Designing an antibody Fv against FAM13B

The target was human protein FAM13B, represented by this sequence: IPLDELQQGGHPDNEVPFIVRHVVDYIEEHGGLEQQGLFQVNGNAETVEWLRQRYDSGEEVDLVKEADVPSAISLLRFFLQELPEPVIPGSLHIHLMQLSQDYNNEDEFGRKLRFLLQQLPPVNYSLLKFLCRFLANVASHHEEIWSANSLAAVFGPDVFHIYTDVEDMKEQEIVSRIMAGLLENYYEFF

The starting binder was an antibody Fv with these heavy and light variable domains: VH: QVQLVESGGGVVQPGRSLRLSCTASGFTFSSYGMHWVRQAPAKGLEWVATIWYDGSNKQYADSVKGRFTFSRDNSQDTLYLQLNSLRPEDTAVYYCARDQYEDFFSPYYFDYWGQGTMVTVSS VL: AIRMTQSPSSFSASTGDRVTITCRASQGISSYVAWYQQKSGKAPKFLIYAASTLQSGVPSRFSGSGSGTDFTLTINSLQSEDFATYYCQQYYSYPLTFGQGTRVEIT

The modelled site was helical, with hydrophobic Phe115 and Leu116 among polar His95, Gln98, Gln118 and Gln119, acidic Asp107 and Glu108, and basic Arg111, Lys112 and Arg114. Target residues carry no prefix here, while H: and L: mark the binder's heavy and light chains, each numbered sequentially rather than by an antibody scheme. Nothing was measured in a lab, and every structure and outcome was computed.

1. We began with H:F105I, in the third heavy-chain loop, CDR-H3. H:Phe105 had no assignable contacts, because the starting Fv could not be placed reliably. With this edit, the modelled complex seemed far more tightly bound, and the candidate became the incumbent, the design on which further edits were made. H:Ile105 rested against His95, Gln98, Lys112 and Leu116. Presumably its compact, branched side chain let this version of the loop settle where a phenyl ring had not.

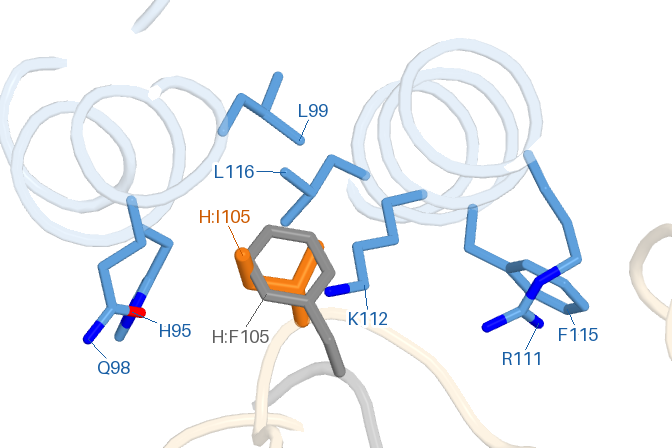
H:F105I is shown near His95, Gln98, Lys112 and Leu116, with the old side chain gray, the new one orange and target residues blue. Dashes in these pictures mark polar contacts in a single prediction; a bond that most other predictions lack is treated as absent in the text.

2. Next came H:S106E with L:Y92W. H:Ser106 had hydrogen-bonded to Arg111 and touched Lys112 and Phe115, while L:Tyr92, in CDR-L3, had held Arg114 through packing and hydrogen bonds. This variant was predicted to bind less strongly and was dropped. H:Glu106 formed a salt bridge with Arg111 but sat near Glu108, and L:Trp92 kept the backbone hydrogen bond to Arg114 while losing the side-chain one. Either the repulsion or the missing bond may have outweighed the salt bridge.

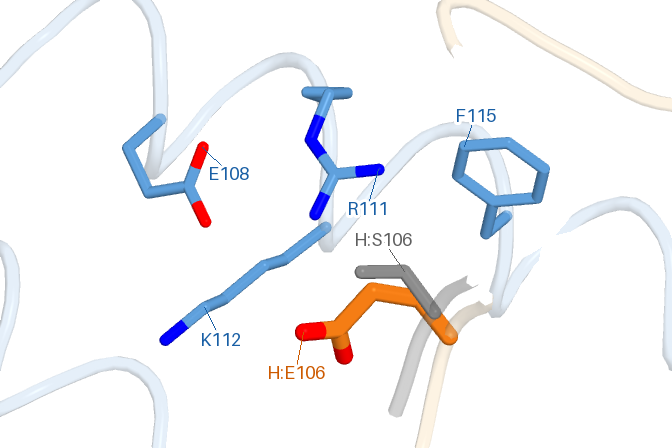
H:S106E is shown with Glu108, Arg111, Lys112 and Phe115.

3. This candidate combined H:D103N, H:F104W and H:I105F. Of the old residues, only H:Ile105 had steady contacts, on the patch around His95 and Leu116. According to the prediction, the variant bound far worse than the incumbent, which stayed. No reliable arrangement emerged, so contacts could not explain the loss, although the return of the original phenylalanine was one suspect.

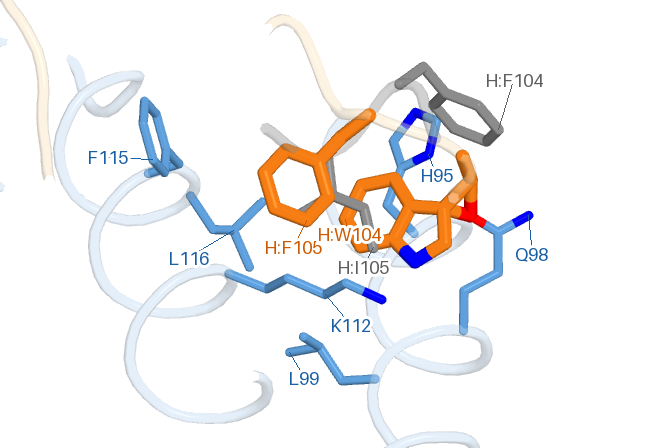
H:I105F and H:F104W appear beside His95, Gln98, Lys112 and Leu116.

4. Here H:F104W and H:I105F came with H:N57T, in CDR-H2, where the asparagine had leaned on Gln119. Under this variant, interaction with the target was expected to be strongly disfavoured, so the incumbent remained. Again the Fv found no dependable placement. Losing the isoleucine's packing may have mattered, but the edits could not be separated.

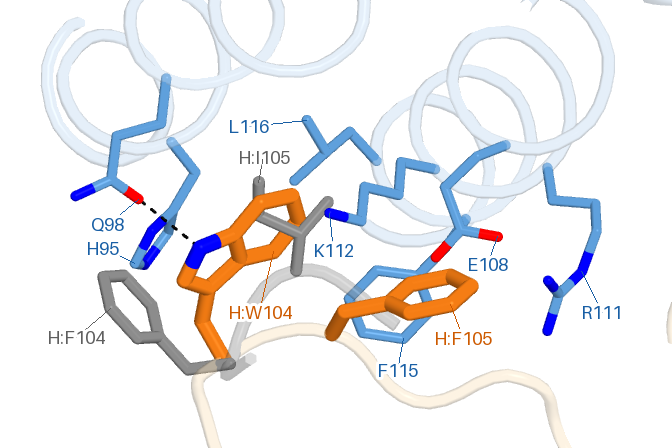
H:I105F and H:F104W are drawn with His95, Arg111, Lys112 and Phe115.

5. Then came H:F104H with H:I105W. H:Phe104 had no lasting contact, and H:Ile105 had touched His95, Gln98, Lys112 and Leu116. What the pair did, basically, was boost predicted binding, and both edits were carried forward. H:Trp105 lay against His95, Leu99, Lys112 and Leu116 and hydrogen-bonded to Gln98, while H:His104 found no steady partner. An indole offers a broad surface and a hydrogen-bond donor, which plausibly suited this partly polar patch, though either edit could have contributed.

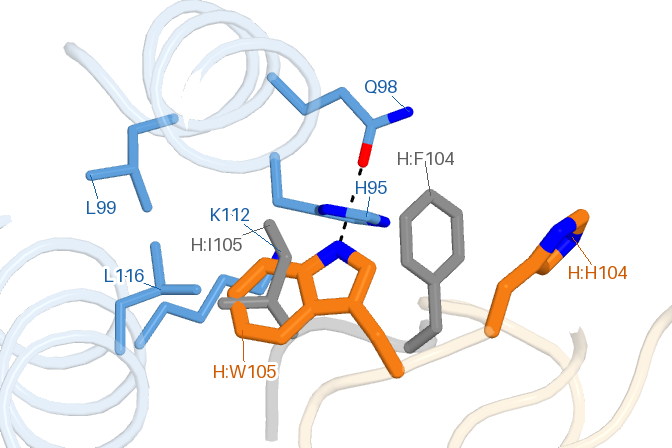
H:I105W and H:F104H are shown with His95, Gln98, Leu99, Lys112 and Leu116.

6. The next candidate carried H:H104W, H:W105F and H:S106A. It replaced the unengaged histidine, the tryptophan on the His95 patch and the serine bonded to Arg111. Swapping these in left an about equally good predicted binder, and the incumbent stayed. H:Trp104 took over the patch, and H:Phe105 met Lys112, Phe115 and Leu116. H:Asn57 gained a hydrogen bond to Gln119, but the serine's bond disappeared, H:Tyr108 let go of Glu108, and H:Glu102 approached that like charge. Gains and losses apparently cancelled.

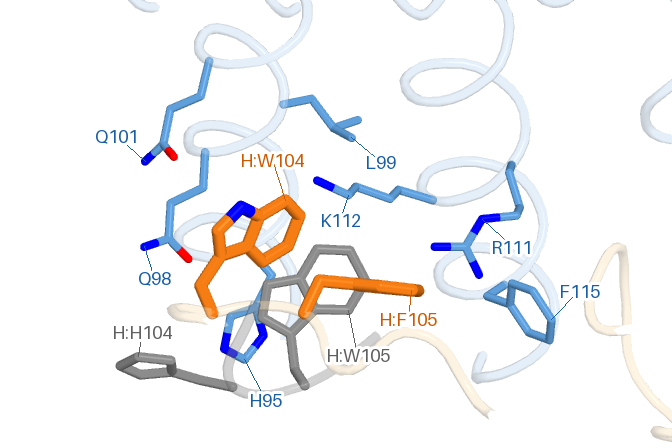
H:W105F and H:H104W appear with His95, Gln98, Leu99, Lys112 and Phe115.

7. H:H104W and H:W105F were then joined by L:Y94W, whose tyrosine had touched Phe115 and Gln118, with a backbone hydrogen bond to the latter. With these edits, the modelled complex seemed slightly more loosely bound, and none was kept. L:Trp94 preserved those contacts, and H:Trp104 again occupied the patch. The small cost may have arisen elsewhere: H:Trp52 left Gln119, H:Gln59 lost its bond to the Gln118 backbone, and H:Ser106 lost its bond to Arg111.

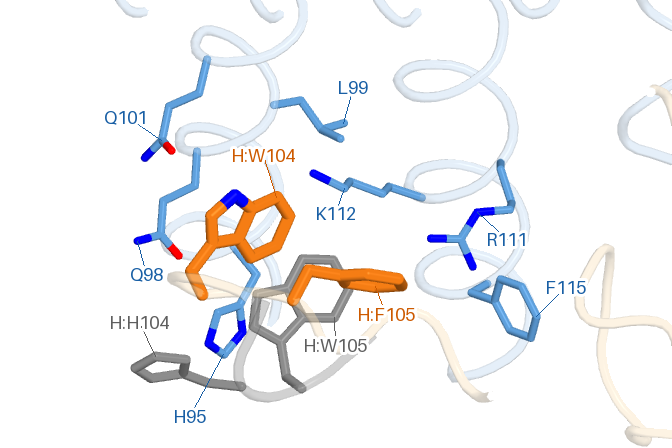
H:W105F and H:H104W are shown near His95, Gln98, Lys112 and Phe115, with the old binder laid onto the new pose.

8. H:H104W and H:W105F next came with H:E102P, at a glutamate that had no consistent target contact. The variant was computed to bind about as strongly, so the incumbent held. H:Pro102 was likewise unengaged, while H:Trp104 covered the patch and hydrogen-bonded to Gln101. The same H:Trp52, H:Gln59 and H:Ser106 contacts were lost, perhaps offset by new hydrogen bonds, including H:Tyr108 to Lys112 and L:Tyr32 to Asp107.

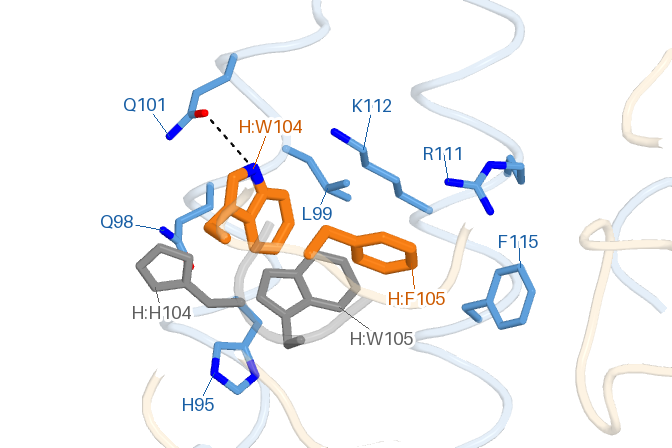
H:W105F and H:H104W are drawn with His95, Gln98, Gln101, Lys112 and Phe115.

9. The edit H:H104G removed a side chain that had no steady hold on the target. According to the prediction, this variant bound slightly better than the incumbent, and it took over. H:Gly104 made no steady contact either, and H:Ser106 lost its bond to Arg111, so the contacts did not explain the gain. Glycine may simply have let the loop bend more comfortably.

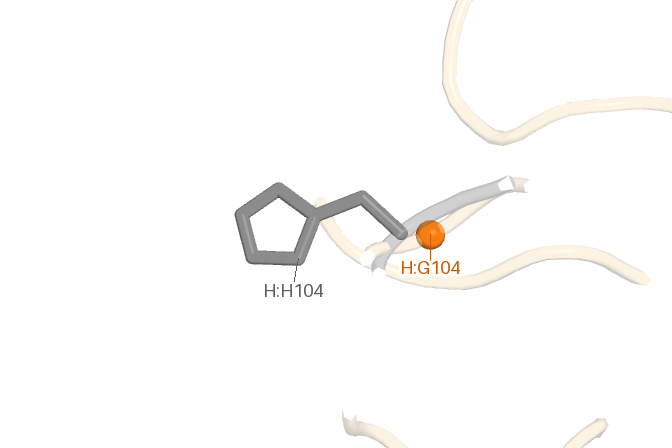
H:H104G is shown with no target residue near enough to draw.

10. This candidate combined H:N57Y, H:G104W and H:W105F. H:Asn57 had only grazed Leu92 and Gln119, the glycine had no steady partner, and H:Trp105 had covered His95, Lys112 and Leu116 while bonding to Gln98. Under this variant, interaction was predicted to be heavily disfavoured, and the edits were discarded. There was no trustworthy complex to inspect. Added bulk in two loops might have hindered the fit.

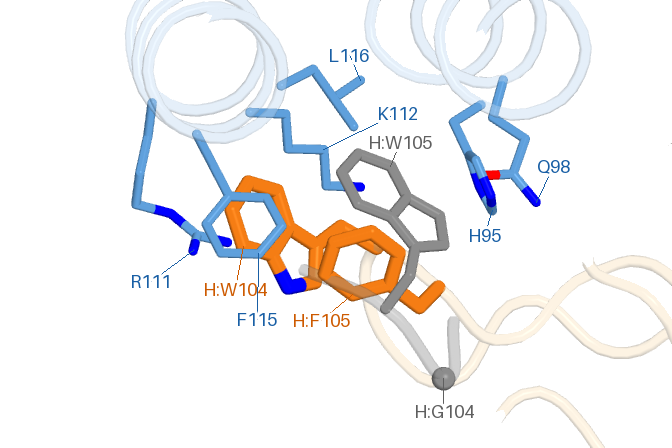
H:W105F and H:G104W appear beside His95, Gln98, Lys112 and Leu116.

11. We then came to H:D103E with L:Y32R. In the incumbent, H:Asp103 formed a salt bridge with Lys112, while L:Tyr32, in CDR-L1, hydrogen-bonded to Asp107 and Glu108 and lay against Asp107 and Arg111. What these edits did was sharply reduce predicted binding, so neither was kept. The Fv's placement became uncertain. Arginine might seem suited to two acids, but it removed an aromatic ring and may have been repelled by Arg111. The longer glutamate could also have upset the salt bridge.

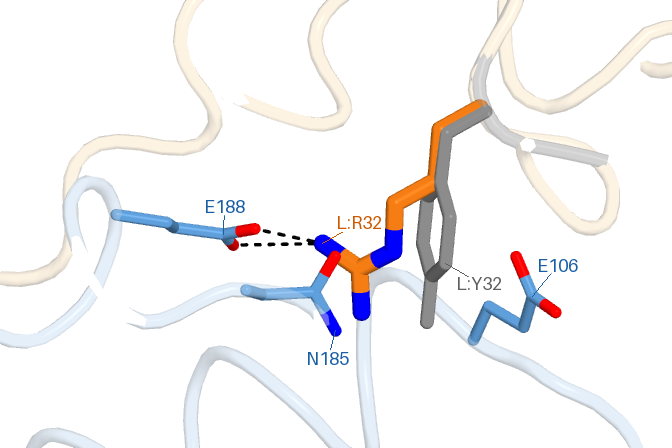
L:Y32R is shown with Glu106, Asn185 and Glu188, with the old binder laid onto the new pose.

12. Next, H:Y101F accompanied H:G104W and H:W105F. Among the old residues, only H:Trp105 had steadily engaged the target, at the His95 patch. Swapping these in left a weaker predicted binder, and the incumbent stood. H:Phe101 found no regular partner, H:Trp104 filled the patch and bonded to Gln101, and H:Phe105 touched Lys112 and Phe115. The likely cost lay along the loop: H:Pro107 left Phe115, H:Tyr108 left Glu108, and acidic H:Glu102 drew near Glu108.

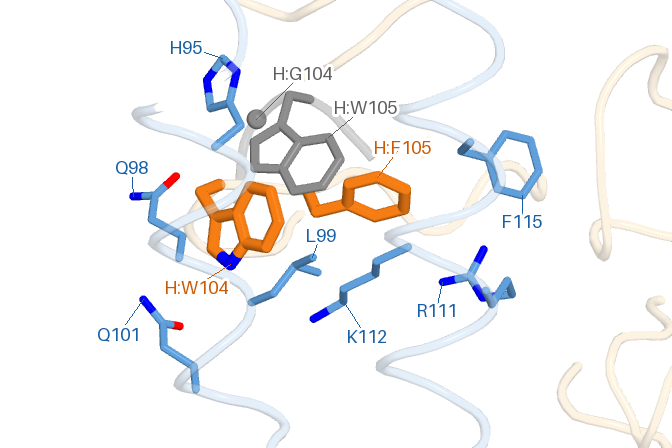
H:W105F and H:G104W are drawn with His95, Gln98, Gln101, Lys112 and Phe115.

13. H:G104W and H:W105F were also tried with L:L96F, at a CDR-L3 leucine that had rested on Phe115. With these edits, the computed complex seemed far more loosely bound, and the candidate was set aside. No convincing arrangement was available to show why. A larger ring may have crowded Phe115, but the heavy-chain edits could have shared the blame.

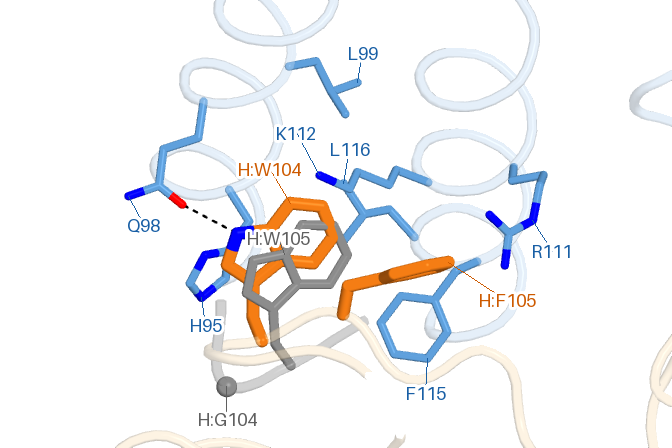
H:W105F and H:G104W appear with His95, Lys112, Phe115 and Leu116.

14. This candidate paired H:G104W with H:W105I, replacing the unengaged glycine and the tryptophan bonded to Gln98. The variant was expected to bind less strongly and was not adopted. H:Trp104 merely brushed Gln98, while H:Ile105 touched His95, Gln98, Leu99 and Lys112. Position 105 thus lost its hydrogen bond and its contact with Leu116, which the restored bond from H:Ser106 to Arg111 apparently did not repay. Losing glycine may also have counted.

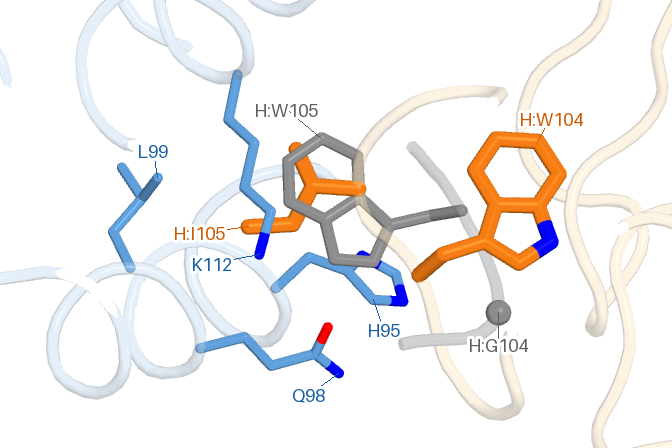
H:W105I and H:G104W are shown with His95, Gln98, Leu99 and Lys112, with the old binder laid onto the new pose.

The best design overall was candidate 9, which differed from the start by H:F104G and H:F105W. It had a confidently modelled interface and far better predicted binding than the start.

Its sequence was: VH: QVQLVESGGGVVQPGRSLRLSCTASGFTFSSYGMHWVRQAPAKGLEWVATIWYDGSNKQYADSVKGRFTFSRDNSQDTLYLQLNSLRPEDTAVYYCARDQYEDGWSPYYFDYWGQGTMVTVSS VL: AIRMTQSPSSFSASTGDRVTITCRASQGISSYVAWYQQKSGKAPKFLIYAASTLQSGVPSRFSGSGSGTDFTLTINSLQSEDFATYYCQQYYSYPLTFGQGTRVEIT

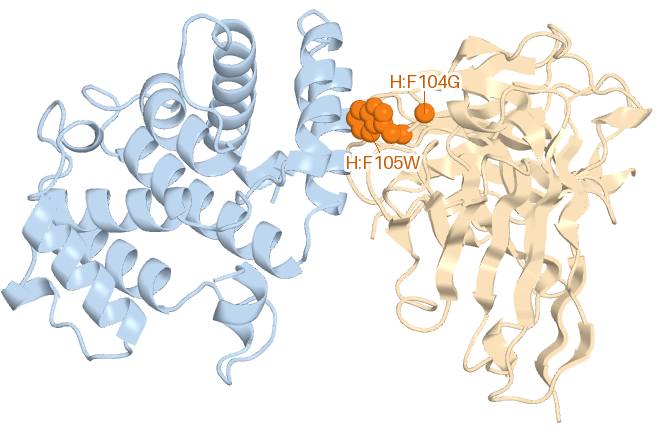
The whole final complex is shown with the target pale blue, the binder pale orange and the side chains that differ from the start as orange spheres.

So what did this target want? The predictions favoured tryptophan at H:105, covering His95, Lys112 and Leu116 and hydrogen-bonding to Gln98, with isoleucine a workable alternative. Beside it, at H:104, they slightly preferred glycine to histidine.

The other preferences rested mainly on modelled contacts, since no edit tested them alone. The charged stretch took an acid at H:Asp103 for Lys112, a hydroxyl at L:Ser30 for Asp107, and hydrogen-bonding aromatics at H:Tyr108, L:Tyr32, L:Tyr91 and L:Tyr92 around Glu108, Arg111 and Arg114. Phe115 took nonpolar surface from H:Pro107, L:Tyr94 and L:Leu96. From CDR-H2, the rings of H:Trp52 and H:Tyr53 met His95, and H:Gln59 bonded to the Gln118 backbone.

The predictions gave no reason to choose H:Trp104 with H:Phe105, a pairing that at best tied the incumbent and often fell far below it. They also argued, though only through combined edits, for caution with an acid at H:106 near Glu108, a positive charge at L:32 near Arg111, extra bulk at L:96, and replacement of H:Asn57, H:Asp103 or L:Tyr92.